# Binding a strand edge of IscA

An asparagine marks the point where a loop runs into an accessible β-strand in the target, the Fe-S cluster assembly iron-binding protein IscA from Pseudonocardiaceae. An 80-residue minibinder is modelled against this site.

Target sequence: MLLITPDAGLAIQALTEQAGVAVDGGLRIDTLSANGSVPNFALSIAALPDEADQVVTEETTGSRVLLDSLTASYLADQELDVSSDAEGAFRFRFTPTAQAD

Starting binder: SNYPPVVVKGKLSKNPYVIFVNGPLPPNISEEELEEAAEEAEEEAIEYLIERFGISEEEAKKRIKVEKDKGNYLIIRFIN

Modelled complex:
């Protein structure tokens, strides 16, 4: 299951508040890769989960990440983290969890 | 084995906010292969925008910027 750092939870909370999305919304991650060896992802703020989405909650903030089944499979061994650059833009990244594969 | 992290610069703007993140690219990717990957990522982003937001292909093309980041990462931003 995707892990979400507290820093990523805070960033998602800020993005949903700035977007005017209710607390049931969150950061939606979609997989775009069809035929490549490298998956691409679209990250967007969604007001509600799509039907059949997996909802992953960051416990400290209550922030939500919304995943379809394919994306949840791709990110099962990953941790969503974030940093801010000097201009205040969020830089999300996926890093492997501390498990051997 | 580790996958390198994929980093995309995103800035929230009032509705909609969308960024596109590529997965890890091979560290020794050629310039031609990187350009080809960027074209594929752009096409995928355009299709996503058409499907999700119902805009025309022409409009999607005008609202996407594809940037190469240091270290062979791609940044694709939707310009609202």
């Amino acid at each position: 299951m995707l892990l979400i750092t507290p820093d990523a939870g805070l960033a998602i909370q800020a993005l949903t508040e700035q977007a005017g999305v209710a607390v049931d919304g969150g950061l939606r991650i979609d997989t775009l890769s069809a035929n490549g060896s490298v998956p691409n992802f679209a990250l967007s703020i969604a007001a509600l989960p799509d039907e059949a989405d997996q909802v992953v909650t960051e416990e400290t903030t209550g922030s939500r990440v919304l995943l379809d089944s394919l994306t949840a499979s791709y990110l099962a061994d990953q941790e969503l983290d974030v940093s801010s650059d000097a201009e205040g833009a969020f830089r999300f990244r996926f890093t492997p969890t501390a498990q051997a594969d | 084995s580790n996958y390198p992290p994929v980093v995309v610069k995103g800035k929230l703007s009032k509705n909609p906010y969308v960024i596109f993140v590529n997965g890890p690219l091979p560290p020794n990717i050629s310039e031609e292969e990187l350009e080809e990957a960027a074209e594929e990522a752009e096409e995928e982003a355009i299709e996503y925008l058409i499907e999700r937001f119902g805009i025309s292909e022409e409009e999607a093309k005008k609202r996407i910027k594809v940037e190469k980041d240091k270290g062979n990462y791609l940044i694709i931003r939707f310009i609202n």

The asparagine is target N40. Beside it, binder I19 and V21 pair through their backbones with target L43 and F41. The binder's first helix supplies E44, which hydrogen-bonds to the asparagine, and Y48, which lies across target D30, L32 and A42.

Every structure and outcome here is a computed prediction that no experiment has confirmed. Each design is built from and compared with the parent, the best design up to that point.

## The target's strand and the loop before it

P24→L + L25→M leaves predicted binding about the same. Binder P24 only grazes target V38, whereas the leucine meets target F41 and F94 and forms a backbone hydrogen bond with target P39. The methionine reaches target V38 from a position that had no steady partner. The added contacts bring no clear advantage, so the parent stays.

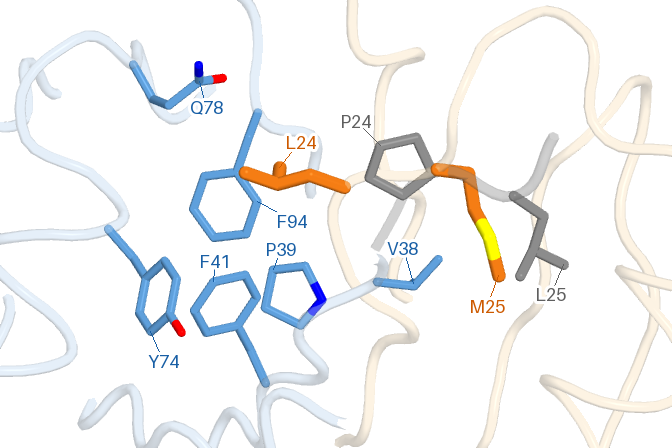
P24→L + L25→M near target V38, P39, F41 and F94, with old side chains gray, new ones orange and target residues blue. The close-ups each come from a single predicted structure, whose polar contacts are dashed; only those that persist from model to model count as bonds in the text.

Y17→V also makes no appreciable predicted difference. The binder's loop tyrosine rests on target I45, while the shorter valine only brushes target L43, S44 and I45. The ring seems dispensable in this pose, though the parent retains it.

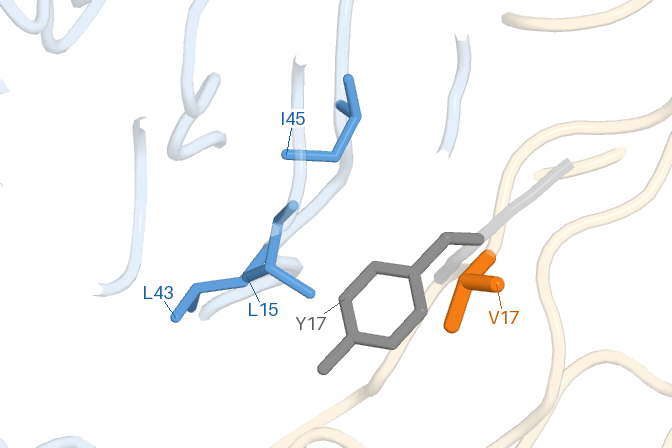
Y17→V beside target L15, L43 and I45.

P5→A + E44→Q is predicted to be neutral. Binder loop position 5 makes only glancing contact with either side chain. On the helix, glutamine keeps the hydrogen bond to target N40 and trades contact with target L32 for packing and a hydrogen bond at target S33. The bond to the asparagine apparently needs no negative charge.

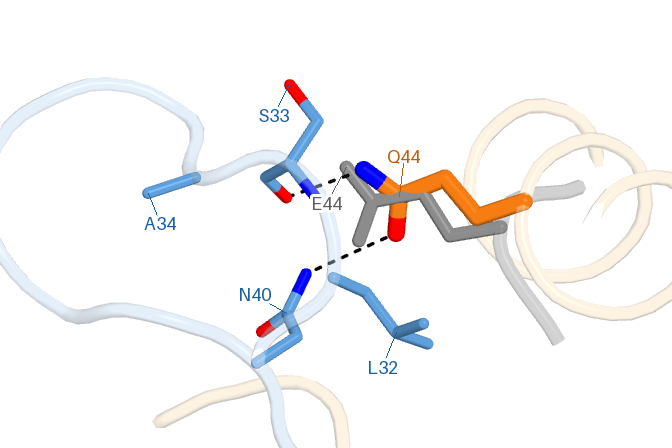
E44→Q among target L32, S33, A34 and N40.

L12→Y + A41→F gives a predicted gain and becomes the parent. In the binder's loop, the tyrosine gives up the leucine's contact with target Q18. On the helix, phenylalanine covers target N40, which alanine scarcely reached. Binder N22 also gains a hydrogen bond to that asparagine, while binder E44 leaves target L32. A ring lying against the flat amide is a plausible source of the gain, but this design cannot separate the two substitutions.

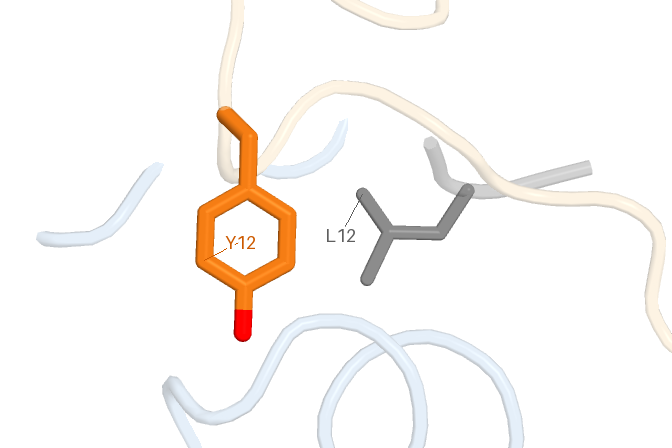
L12→Y, with the old binder laid onto the new pose and no target residue close enough to draw.

V18→M brings a predicted loss. Both side chains sit against target S44 from the binder's first strand, so the contacts do not explain the result. One possibility is that β-branched valine supports the strand better than flexible methionine.

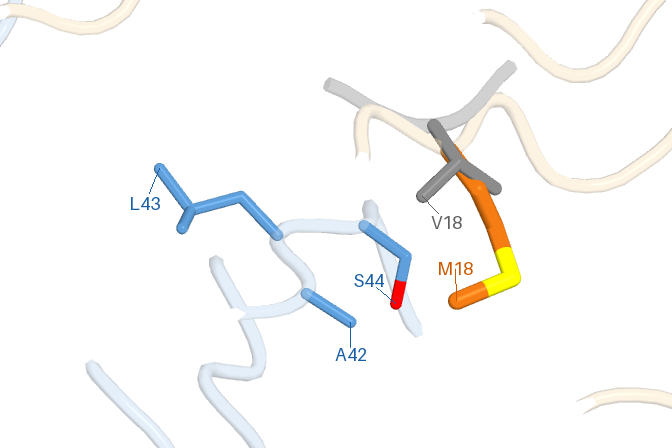
V18→M opposite target A42, L43 and S44.

With P5→I + E67→D, the prediction hardly moves and the parent stands. The loop isoleucine finds target F41 and F94, where proline had no steady partner, but binder V8 loses target L15, perhaps offsetting this. Position 67, on the binder's second strand, makes no lasting contact with either acid.

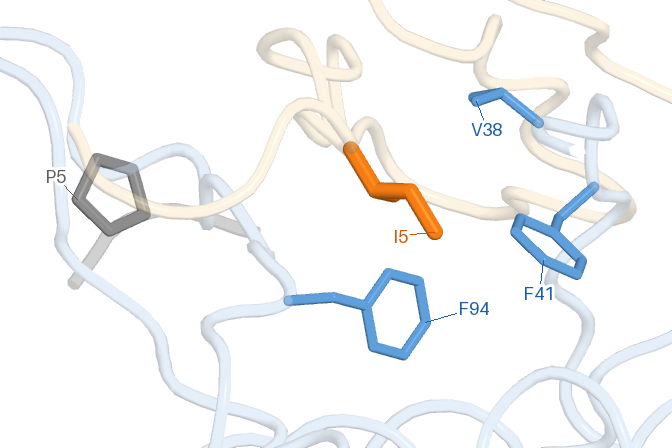
P5→I near target V38, F41 and F94, with the old binder laid onto the new pose.

F20→W produces a predicted loss. From the binder's first strand, phenylalanine fits against target L32 and A42; tryptophan merely skims target F41. Binder I19 and V21 lose their backbone hydrogen bonds to the target, and new salt bridges to target R91 and E87 do not compensate. The larger ring probably fits poorly beside the paired strands.

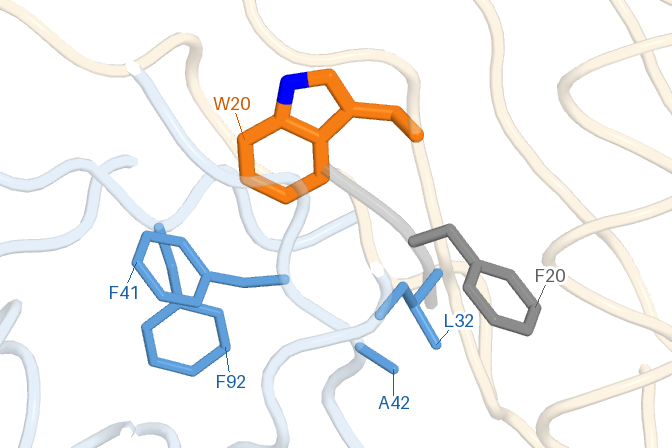
F20→W with target L32, F41, A42 and F92.

N22→S yields a large predicted gain and is carried forward. The binder's loop asparagine touched and hydrogen-bonded to target N40, whereas serine only grazes target P39 and N40. New contacts appear near the binder's N-terminus: N2 meets target V38, Y3 hydrogen-bonds to the backbone of target P39, and V8 meets target L27. The smaller side chain may let its surroundings settle, which could be worth more than the hydrogen bond it surrenders.

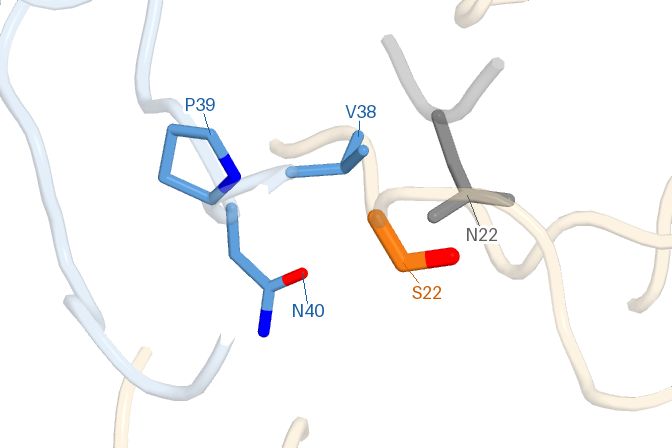
N22→S beside target V38, P39 and N40.

## The binder's N-terminal loop and first helix

V6→Y + F20→W causes a large predicted loss. Binder V6 lay against target L43 and shared a backbone hydrogen bond with target F92; tyrosine does neither. Tryptophan retains contact with target L32 and A42 this time, but the pose shifts and binder N2 and Y3 release the target loop. Either substitution may contribute, since tryptophan alone was unfavorable in an earlier parent.

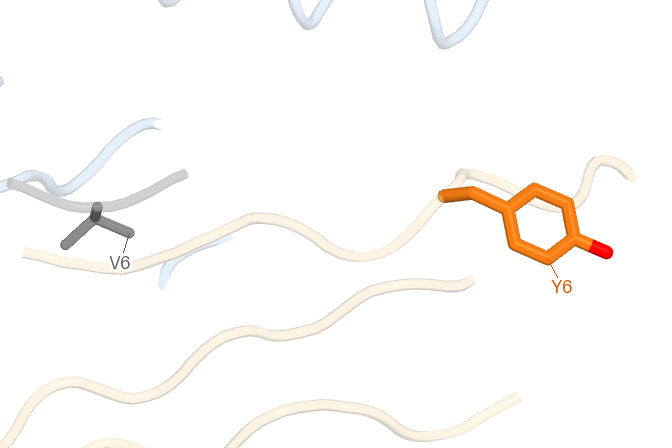
V6→Y, with the old binder laid onto the new pose and no target residue within drawing range.

A large predicted loss follows from binder F41→V alone. Valine hardly reaches target N40 from the helix, and binder N2 and Y3 again lose their hold on the target loop. This isolates the value of the phenylalanine. Valine is probably too short to cover the asparagine, and its β-branching is also less suited to a helix.

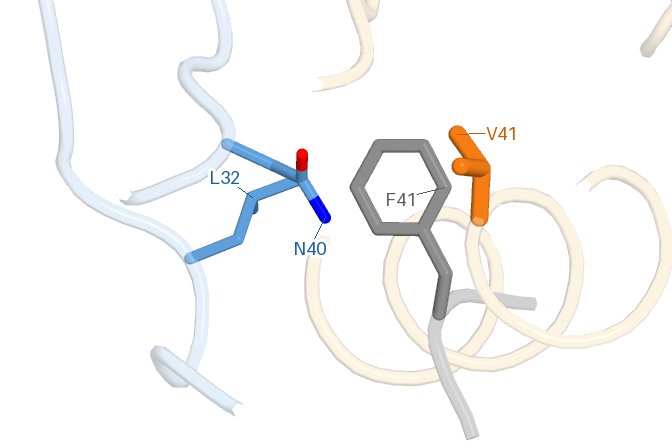
Binder F41→V near target L32 and N40.

V7→K delivers a predicted gain and joins the parent. The loop valine rested on target R91, while lysine has no steady partner, possibly because the two positive charges repel. The pose shifts, and binder S1, N2 and Y3 lose target contacts. Binder Y17 now meets target L15 and I45 and forms a backbone hydrogen bond with the latter. The benefit therefore seems indirect, arising from longer strand pairing.

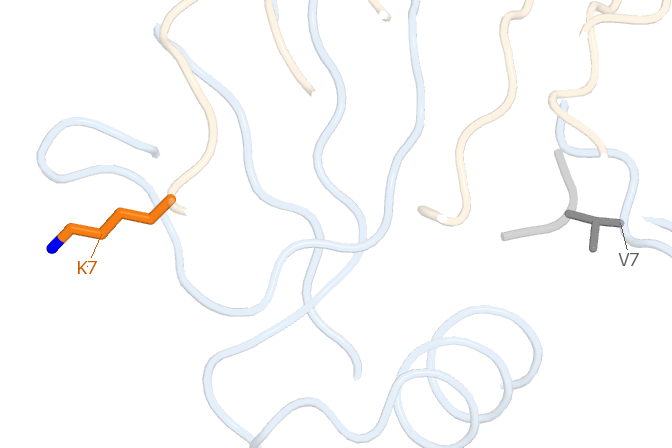
V7→K, with the old binder laid onto the new pose and no target residue near enough to show.

R52→K registers as neither a predicted gain nor a loss, so arginine stays. On the binder's helix, arginine forms a salt bridge with target D50 and lysine forms one with target D30. Both remain near the positive charge of target R28, so the exchange looks electrostatically even.

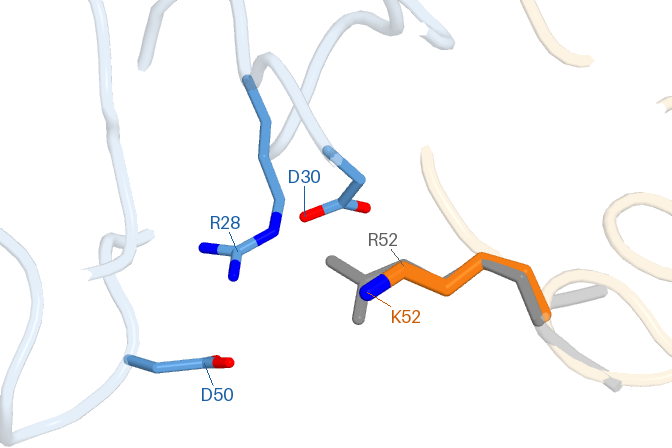
R52→K among target R28, D30 and D50.

## The flanks of the paired strands

Binder V18→P + F41→L leads to a large predicted loss. Proline gives up the valine's contact with target S44, although leucine still touches target N40. The pose shifts, and binder Y17 loses its packing and backbone hydrogen bond. Proline lacks an amide hydrogen and distorts strands, making it a likely contributor, but the leucine may share responsibility.

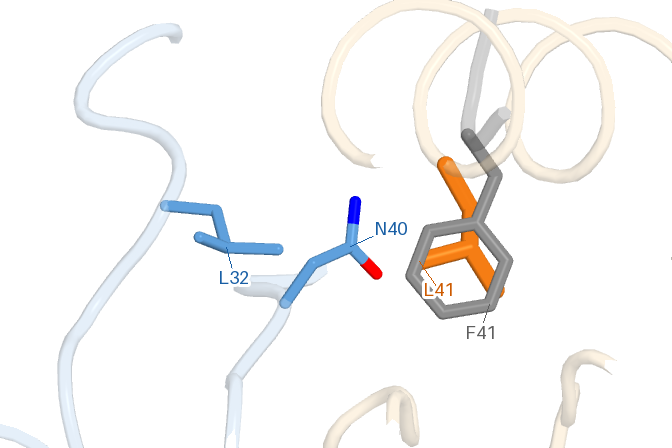
Binder F41→L near target L32 and N40.

For binder V18→I + F41→L, the result is a predicted loss. Isoleucine and leucine preserve the contacts with target S44 and N40, respectively. Nevertheless the pose moves, breaking the hydrogen bonds from binder G23 to target N40 and from binder Y48 to target D30. This design differs from the previous one only at position 18, so isoleucine appears better tolerated than proline. The remaining loss cannot be assigned to either substitution.

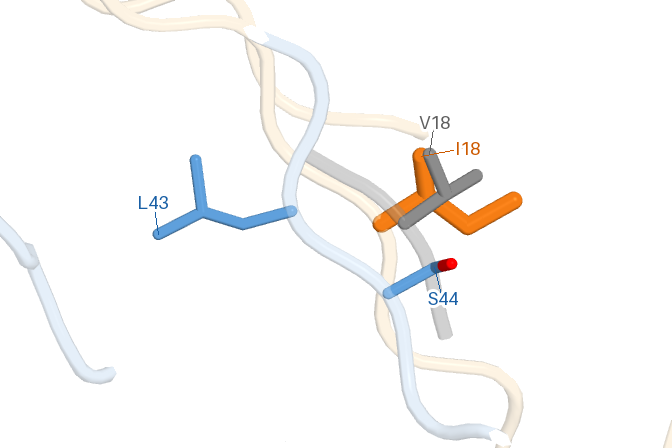
V18→I opposite target L43 and S44.

Binder F41→V, now in the parent carrying K7, again gives a large predicted loss. Contact with target N40 dwindles, the pose shifts, and the salt bridges from binder R52 to target D50 and binder D69 to target R91 disappear. New contacts from binder Y3 and Y73 do not make up the difference. The preference for phenylalanine over valine thus holds in two parents.

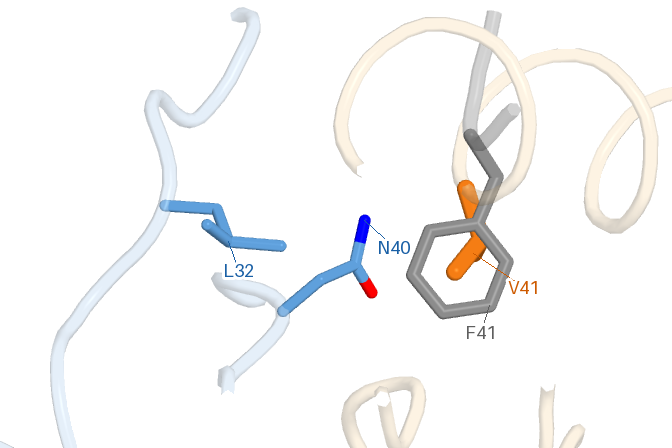
Binder F41→V beside target L32 and N40.

Y3→W results in a predicted loss. Neither ring makes steady contact with the target from the binder's N-terminal loop, yet binder R52 loses its packing against target R28 and its salt bridge with target D50. The contacts do not reveal how the substitution causes this.

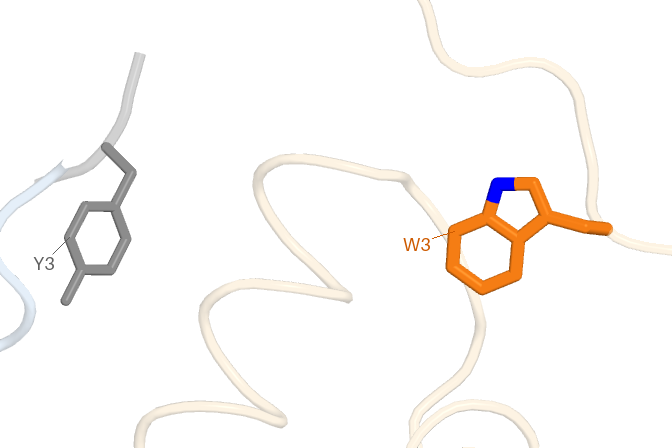
Y3→W, with the old binder laid onto the new pose and no target residue close enough to draw.

## The whole interface

The best design carries V7→K + L12→Y + N22→S + A41→F. It shows a large predicted gain over the start, and its interface is modelled with confidence.

Final binder: SNYPPVKVKGKYSKNPYVIFVSGPLPPNISEEELEEAAEEFEEEAIEYLIERFGISEEEAKKRIKVEKDKGNYLIIRFIN

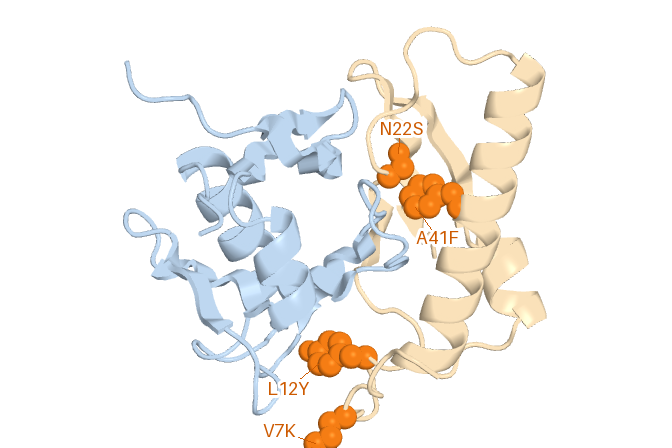
The final complex, with the target pale blue, the binder pale orange and the side chains that differ from the start as orange spheres.

The predictions favor a binder that pairs its backbone along the target's strand and into the preceding loop, with binder Y17, I19, V21 and G23 bonded to target I45, L43, F41 and P39. Within that stretch, they prefer valine at binder position 18 against target S44, phenylalanine at 20 against target L32 and A42, and a small serine at 22.

On the binder's helix, they favor phenylalanine at 41 covering target N40, accompanied by a hydrogen-bonding side chain at 44 and either arginine or lysine at 52. Binder Y48 bonds to target D30, and binder E67 and D69 pair with target R91, although no substitution tests these contacts in the final pose. At binder position 7, lysine is preferred to valine even without a direct contact.

The choices to avoid in the binder are methionine and probably proline at 18, tryptophan at 3 or 20, and valine at 41. Extra peripheral contacts do not rescue the predicted binding of designs that lose strand pairing or uncover target N40.